Designing a small binder for an archaeal MoaD/ThiS family protein

A phenylalanine sits on a strand of our target, with hydrophobic neighbours and several arginines close by. The target is a MoaD/ThiS family protein from Archaea, and we approach it with a 64-residue minibinder.

Target sequence: MLAKEDLSLRVKVRVFARLRELLKNREIEVEMGDGATVKDLLSILVEKYGEELREYLFLKDGSLKDHFVIYINGVSLNEAGGVHGILRNGDIVAILPPISGG

Starting binder: QNSLSEEDIDLLANIAYRMYLELKGEGGHAEELIEKMKQLLREYADDPDSFSKAYKKFMALVNQ

Predicted structure:
Amino acid sequence: MLAKEDLSLRVKVRVFARLRELLKNREIEVEMGDGATVKDLLSILVEKYGEELREYLFLKDGSLKDHFVIYINGVSLNEAGGVHGILRNGDIVAILPPISGG
Amino acid sequence: QNSLSEEDIDLLANIAYRMYLELKGEGGHAEELIEKMKQLLREYADDPDSFSKAYKKFMALVNQ
């Protein structure tokens, strides 16, 4: 565990559509340790918002549903290295749920 | 009141453009993809004004 020096990360999560209703917020600031990944971020959000968010984001096998859209500073999740991609201080992570009916 | 901020509008338009480019590079048809991104923007934007602004920005990127 890193000390409370300048090694902490602050990441802003922006959510849209049904996620804004579920989280009752459009933007969430999350503090994490240095070296934190997108997977760590999603785990923190699930811990904070509970089973409802978990079931919304993940398949029963624990993998992220593949039709969610996640972007980090304008770069797609895949381009950022998937759920193991390393986050940086000031990153903006956008989470867009799948489009219904489409 | 519930309209997206300009920052959120810019974010959505750029995300739609990045998705458009990725899918087009995978062999998708431009006209179908533009309609798909329009539907995405309509759903995510929450209201007609935000949708209109986001769609205009998306189309400007497509047409540059």

That phenylalanine is F16. The binder's first helix covers it with D8, L11 and L12, then reaches target Y71 with I15 and R18. From the second helix, Y44 lies against target A17, L96, P97 and I99. Every structure and outcome here is computed, and none is measured. Each variant is made from the working design, the best so far, and compared with it.

Variant 1. We begin with S3D and L4T in the binder's opening loop, and predicted binding is essentially unchanged. The old residues only graze the target, as does T4, while D3 makes no lasting contact. There is probably little to lose here, and neither mutation is kept.

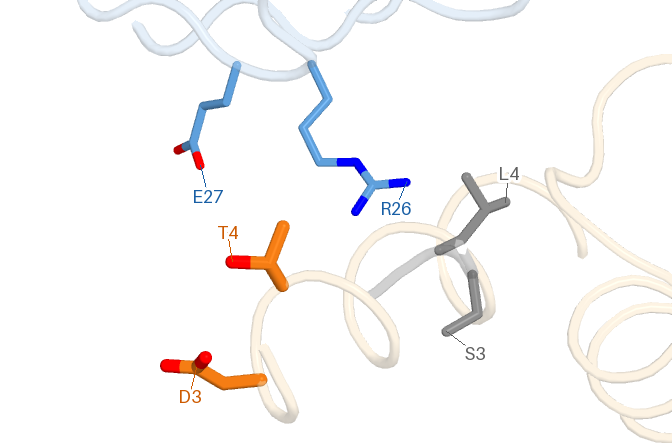
S3D and L4T near target R26 and E27, with the old binder laid onto the new pose, old side chains gray, new ones orange and target residues blue. The close-ups each come from a single predicted structure, whose polar contacts are dashed; the text goes by what most predictions agree on, which may be fewer bonds.

Variant 2. With I15L in the first helix, predicted affinity decreases. Isoleucine rests against target Y71, whereas the leucine variant cannot be placed reliably. The two side chains are equal in size, which suggests that the position of the branch matters.

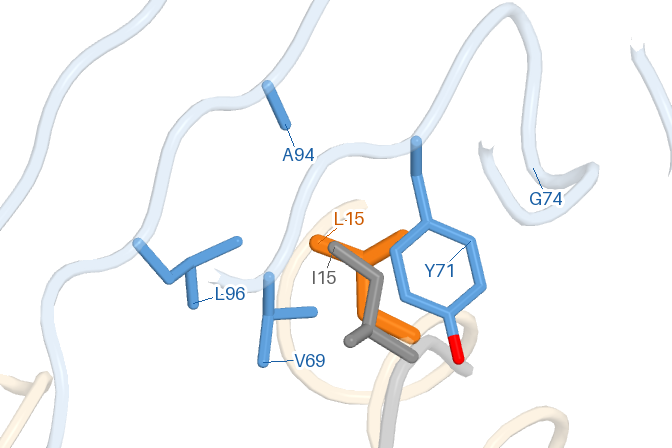
I15L among target V69, Y71, G74, A94 and L96.

Variant 3. The pair D8E and L12P underperforms in silico. Both original residues touch target F16, and D8 forms a salt bridge with target R14; afterwards, no dependable pose emerges. Proline may disrupt the helix, though we cannot separate the two effects.

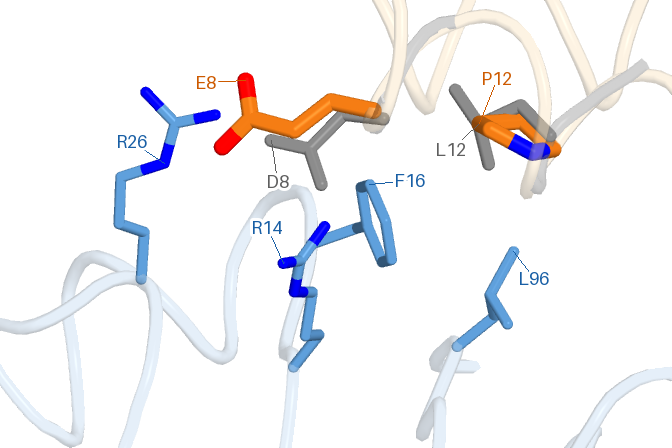
D8E and L12P, laid onto the earlier pose, near target R14, F16, R26 and L96.

Variant 4. Next come E7I and L11I in the first helix, and predicted affinity increases. Position 7 trades its salt bridge with target R14 for packing against it, while position 11 keeps target F16 and shifts from A94 to R14. Binder S5 gains a hydrogen bond to R14, although binder M19 and L40 lose contacts. Arginine has a hydrocarbon stem, which may suit these isoleucines. Both mutations enter the working design and share the credit.

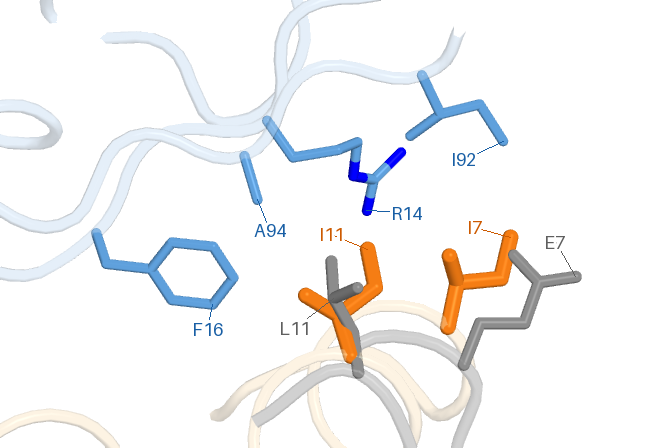
E7I and L11I beside target R14, F16, I92 and A94.

Variant 5. I15T is strongly disfavored by the calculation. In the working design, I15 touches target Y71 and L96; threonine touches V69 and Y71. It keeps the branch near the backbone but is smaller and carries a hydroxyl, probably a poor match for this hydrophobic patch.

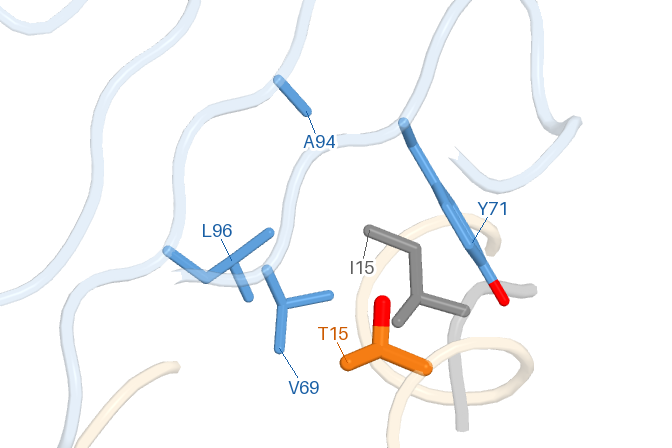
I15T with target V69, Y71, A94 and L96.

Variant 6. With I11K, predicted binding is greatly reduced. Isoleucine lies against target R14 and F16, and lysine leaves the binder's placement uncertain. A positive charge beside an arginine, replacing hydrophobic packing, is a plausible cause.

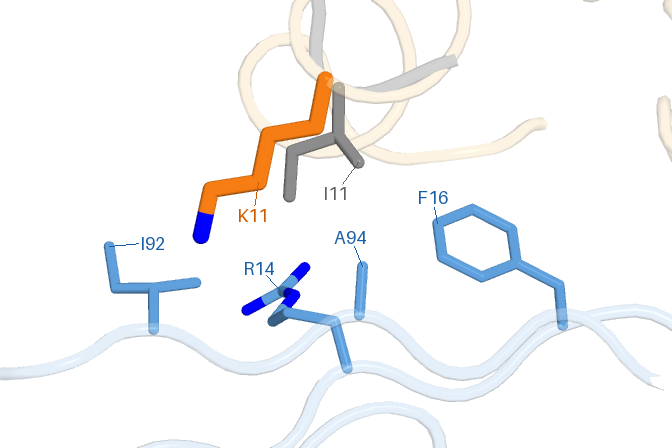
I11K, laid onto the earlier pose, near target R14, F16, I92 and A94.

Variant 7. D8S makes the design far less likely to bind, by the model. The aspartate pairs with target R14 and R20 while touching F16, and the serine variant finds no convincing pose. A short, neutral side chain presumably cannot replace those salt bridges.

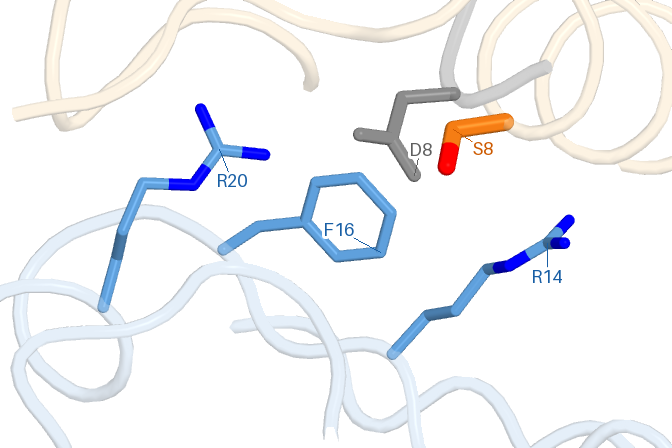
D8S beside target R14, F16 and R20.

Variant 8. Back in the opening loop, S3T leaves predicted affinity about level. The backbone hydrogen bond to target R26 persists, and another forms to R20. Such bonds may depend little on the side chain, and we stay with serine.

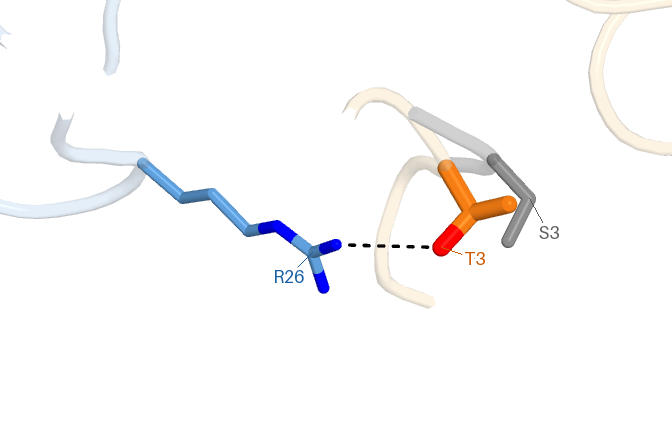
S3T next to target R26.

Variant 9. Further along the first helix we try R18W, and predicted affinity decreases sharply. Arginine lies against target Y71 and forms a salt bridge with target E79; tryptophan yields no trustworthy pose. The lost charge and the rigid bulk could both contribute.

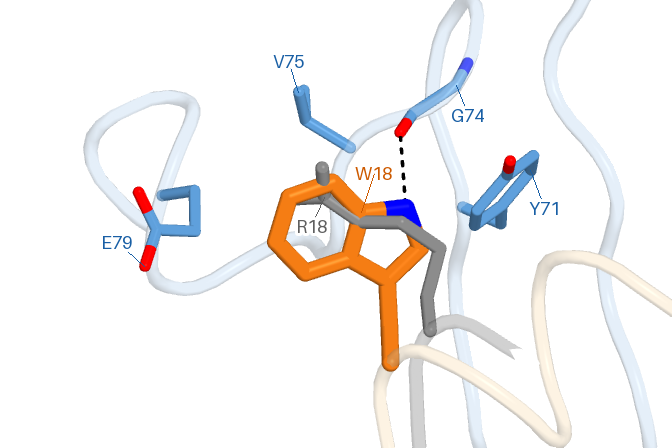
R18W near target Y71, G74, V75 and E79.

Variant 10. Combining S3L with I15V reduces predicted binding. L3 loses the backbone hydrogen bond to target R26. V15 retains target Y71 and L96 and adds V69, while binder I11 gains target A94 and binder L12 loses L96. Valine may fill the space less well, but either mutation could be responsible.

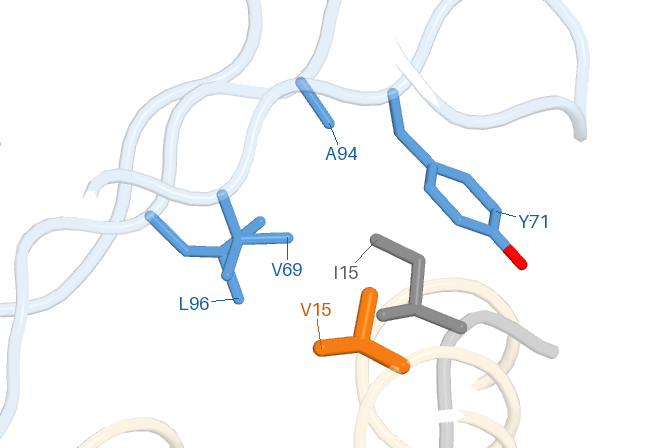
I15V among target V69, Y71, A94 and L96.

Variant 11. L12I and Y44L, one in each helix, together underperform in silico. Position 12 keeps target F16 but loses L96. Position 44 keeps target L96 and P97, but loses A17, I99 and its hydrogen bond to the P97 backbone, which a leucine side chain cannot make. Other contacts shift too, so the tyrosine's loss is only one possible cause.

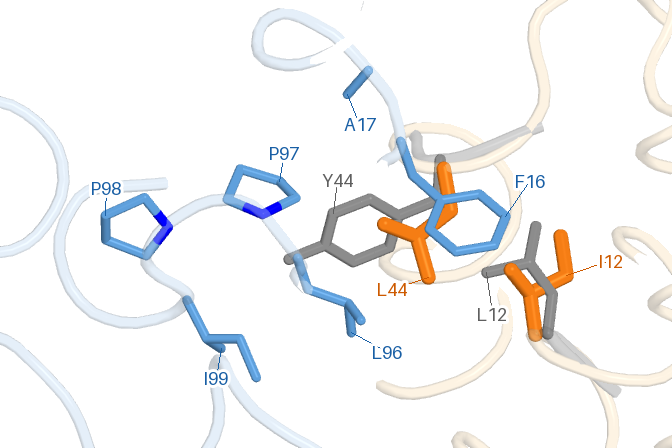
L12I and Y44L with target F16, A17, L96, P97, P98 and I99.

Variant 12. I15W greatly reduces predicted binding. Where isoleucine fits against target Y71 and L96, tryptophan gives no reliable arrangement. Its double ring is probably too large for this spot.

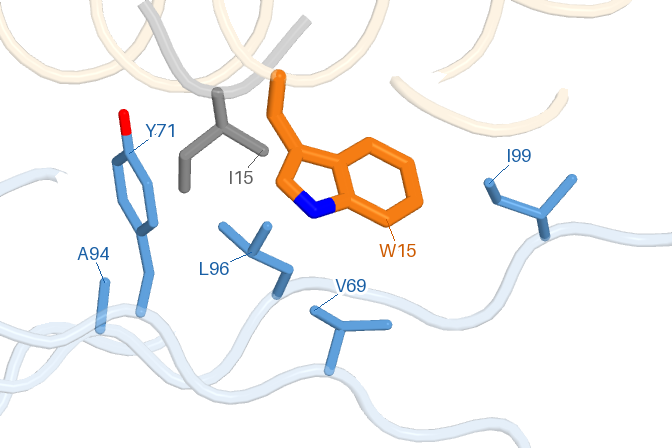
I15W near target V69, Y71, A94, L96 and I99.

Variant 13. Now D8E comes alone, and the calculation disfavors it. Glutamate keeps target F16 and the salt bridge to R20 but loses the one to R14, and binder I11 also slips off R14. Since the charge is the same, aspartate's shorter reach seems to matter.

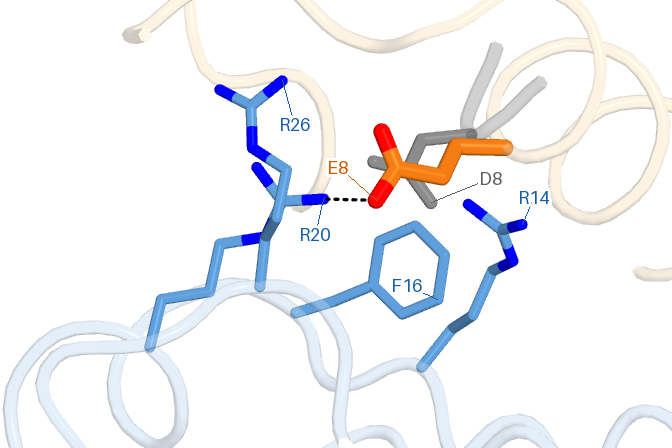
D8E beside target R14, F16, R20 and R26.

Variant 14. With L12V and I15L, predicted affinity decreases steeply. The original pair spans target F16, L96 and Y71, and the variant has no well-defined pose. This agrees with the earlier result for I15L, although shortening position 12 may add to the cost.

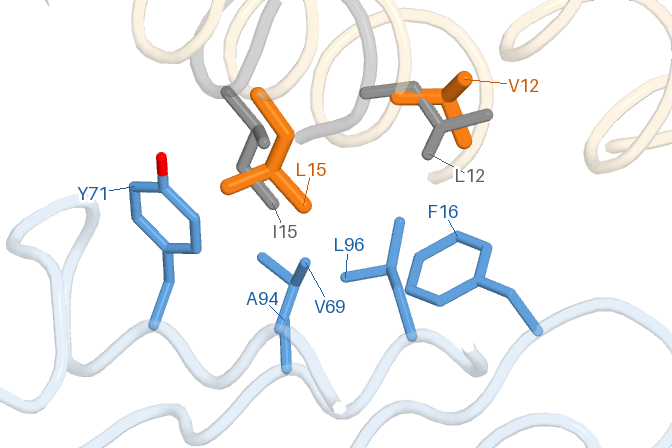
L12V and I15L with target F16, V69, Y71, A94 and L96.

Variant 15. In the opening loop, S5D improves predicted binding. Serine's hydrogen bond to target R14 gives way to salt bridges with both R14 and R26, plus packing against R26. Binder D8 also gains a bridge to R26. An added negative charge appears to suit this arginine cluster, and D5 joins the working design.

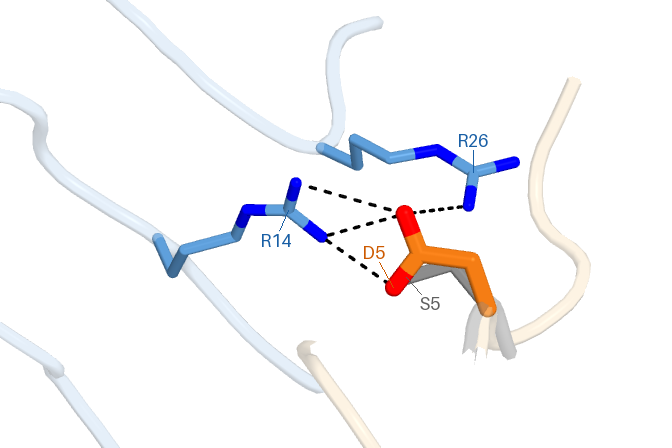
S5D with target R14 and R26.

Variant 16. S3N with I7L makes the design less likely to bind, by the model. Position 3 moves its backbone hydrogen bond from target R26 to R20, and L7 still touches target R14. Binder I11 loses target F16, and binder Y44 loses target A17 and L96. Those losses may outweigh new contacts from binder M19 and F51, but neither mutation is tested alone.

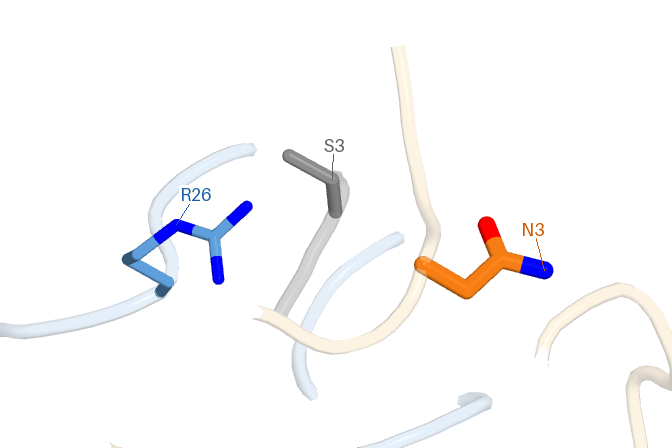
S3N next to target R26.

Variant 17. In the second helix, E43G outperforms the working design in silico. Glutamate rests against target I99, whereas glycine hardly reaches it. The contacts do not explain the gain, but the mutation is carried forward.

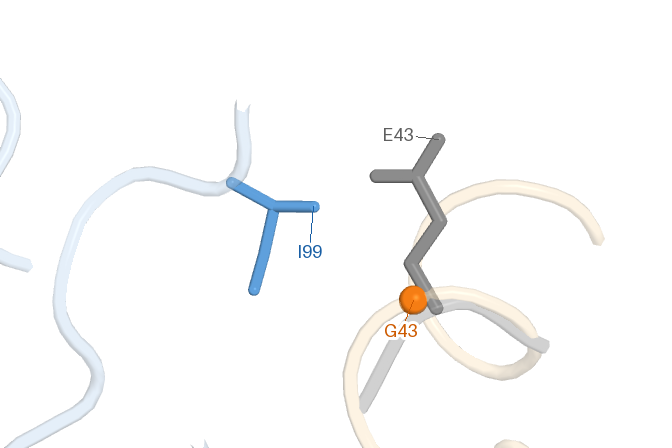
E43G beside target I99.

Variant 18. Q1N, at the binder's tip, leaves predicted binding much the same. Neither residue makes lasting contact with the target, and glutamine stays.

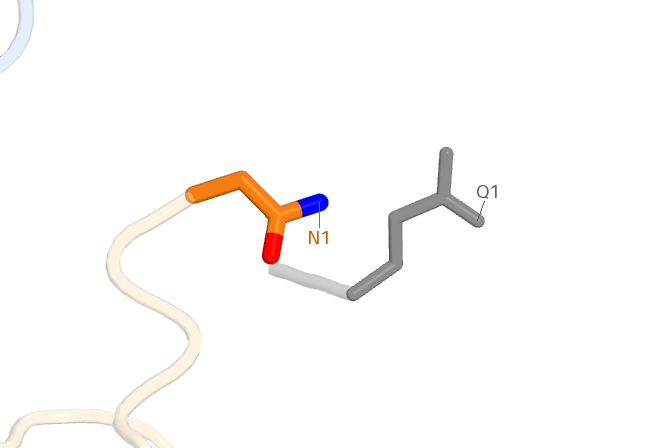
Q1N, with the old binder laid onto the new pose and no target residue close enough to draw.

Variant 19. G28K, in a binder loop, together with the reversal G43E, is heavily disfavored by the calculation. Neither new residue holds a target contact. Elsewhere, binder I11, I15 and Y44 lose target F16, L96 and A17 respectively, binder M19 gains contacts, and binder E22 approaches the like charge of target E79. The cost may come from this wider shift, which we cannot assign to either mutation.

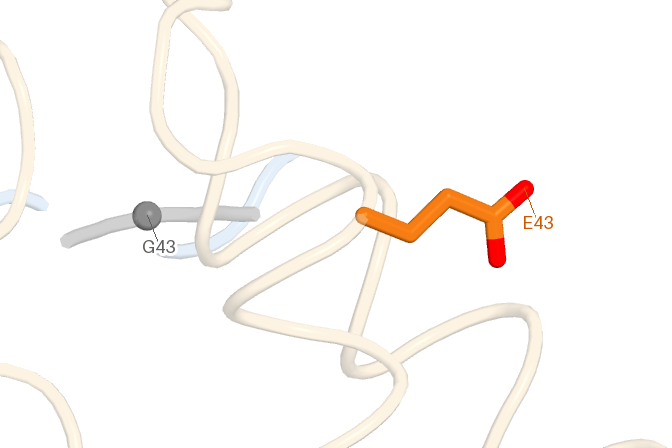
G43E, with the old binder laid onto the new pose and no target residue close enough to draw.

The best design overall is variant 17, carrying S5D, E7I, L11I and E43G. Its predicted binding is greatly improved over the start, and its interface is modelled with confidence.

Final binder: QNSLDEIDIDILANIAYRMYLELKGEGGHAEELIEKMKQLLRGYADDPDSFSKAYKKFMALVNQ

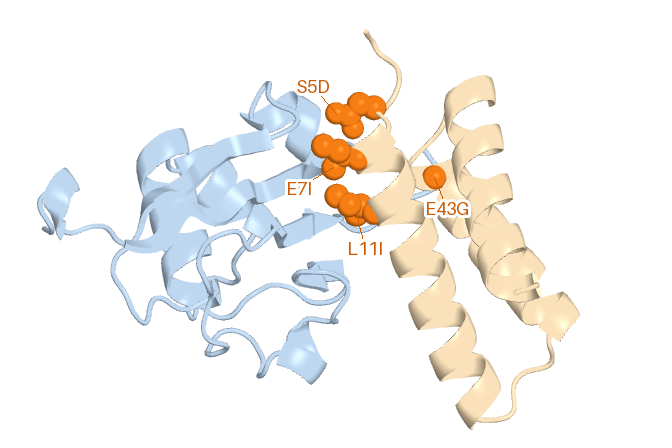
The final complex, with the target pale blue, the binder pale orange and side chains that differ from the start as orange spheres.

So what does this target want? The predictions favor aspartates at binder positions 5 and 8, facing the target's cluster of R14, R20 and R26. Beside them, they favor hydrophobic side chains: isoleucines at 7 and 11, introduced together, against target R14, with I11 and L12 covering target F16. At binder position 15, isoleucine against target Y71 and L96 is preferred to every alternative tried. Binder R18 supplies a positive partner for target E79, and binder Y44 combines aromatic packing with a hydrogen bond to the target's P97 backbone. Glycine is favored over glutamate at 43, for reasons that remain unclear.

The calculations argue against lysine at binder position 11, a neutral or longer side chain at 8, tryptophan at 18, and probably proline within the first helix. Even swaps that preserve size or charge, such as I15L and D8E, lower predicted affinity, so shape appears to count alongside chemistry.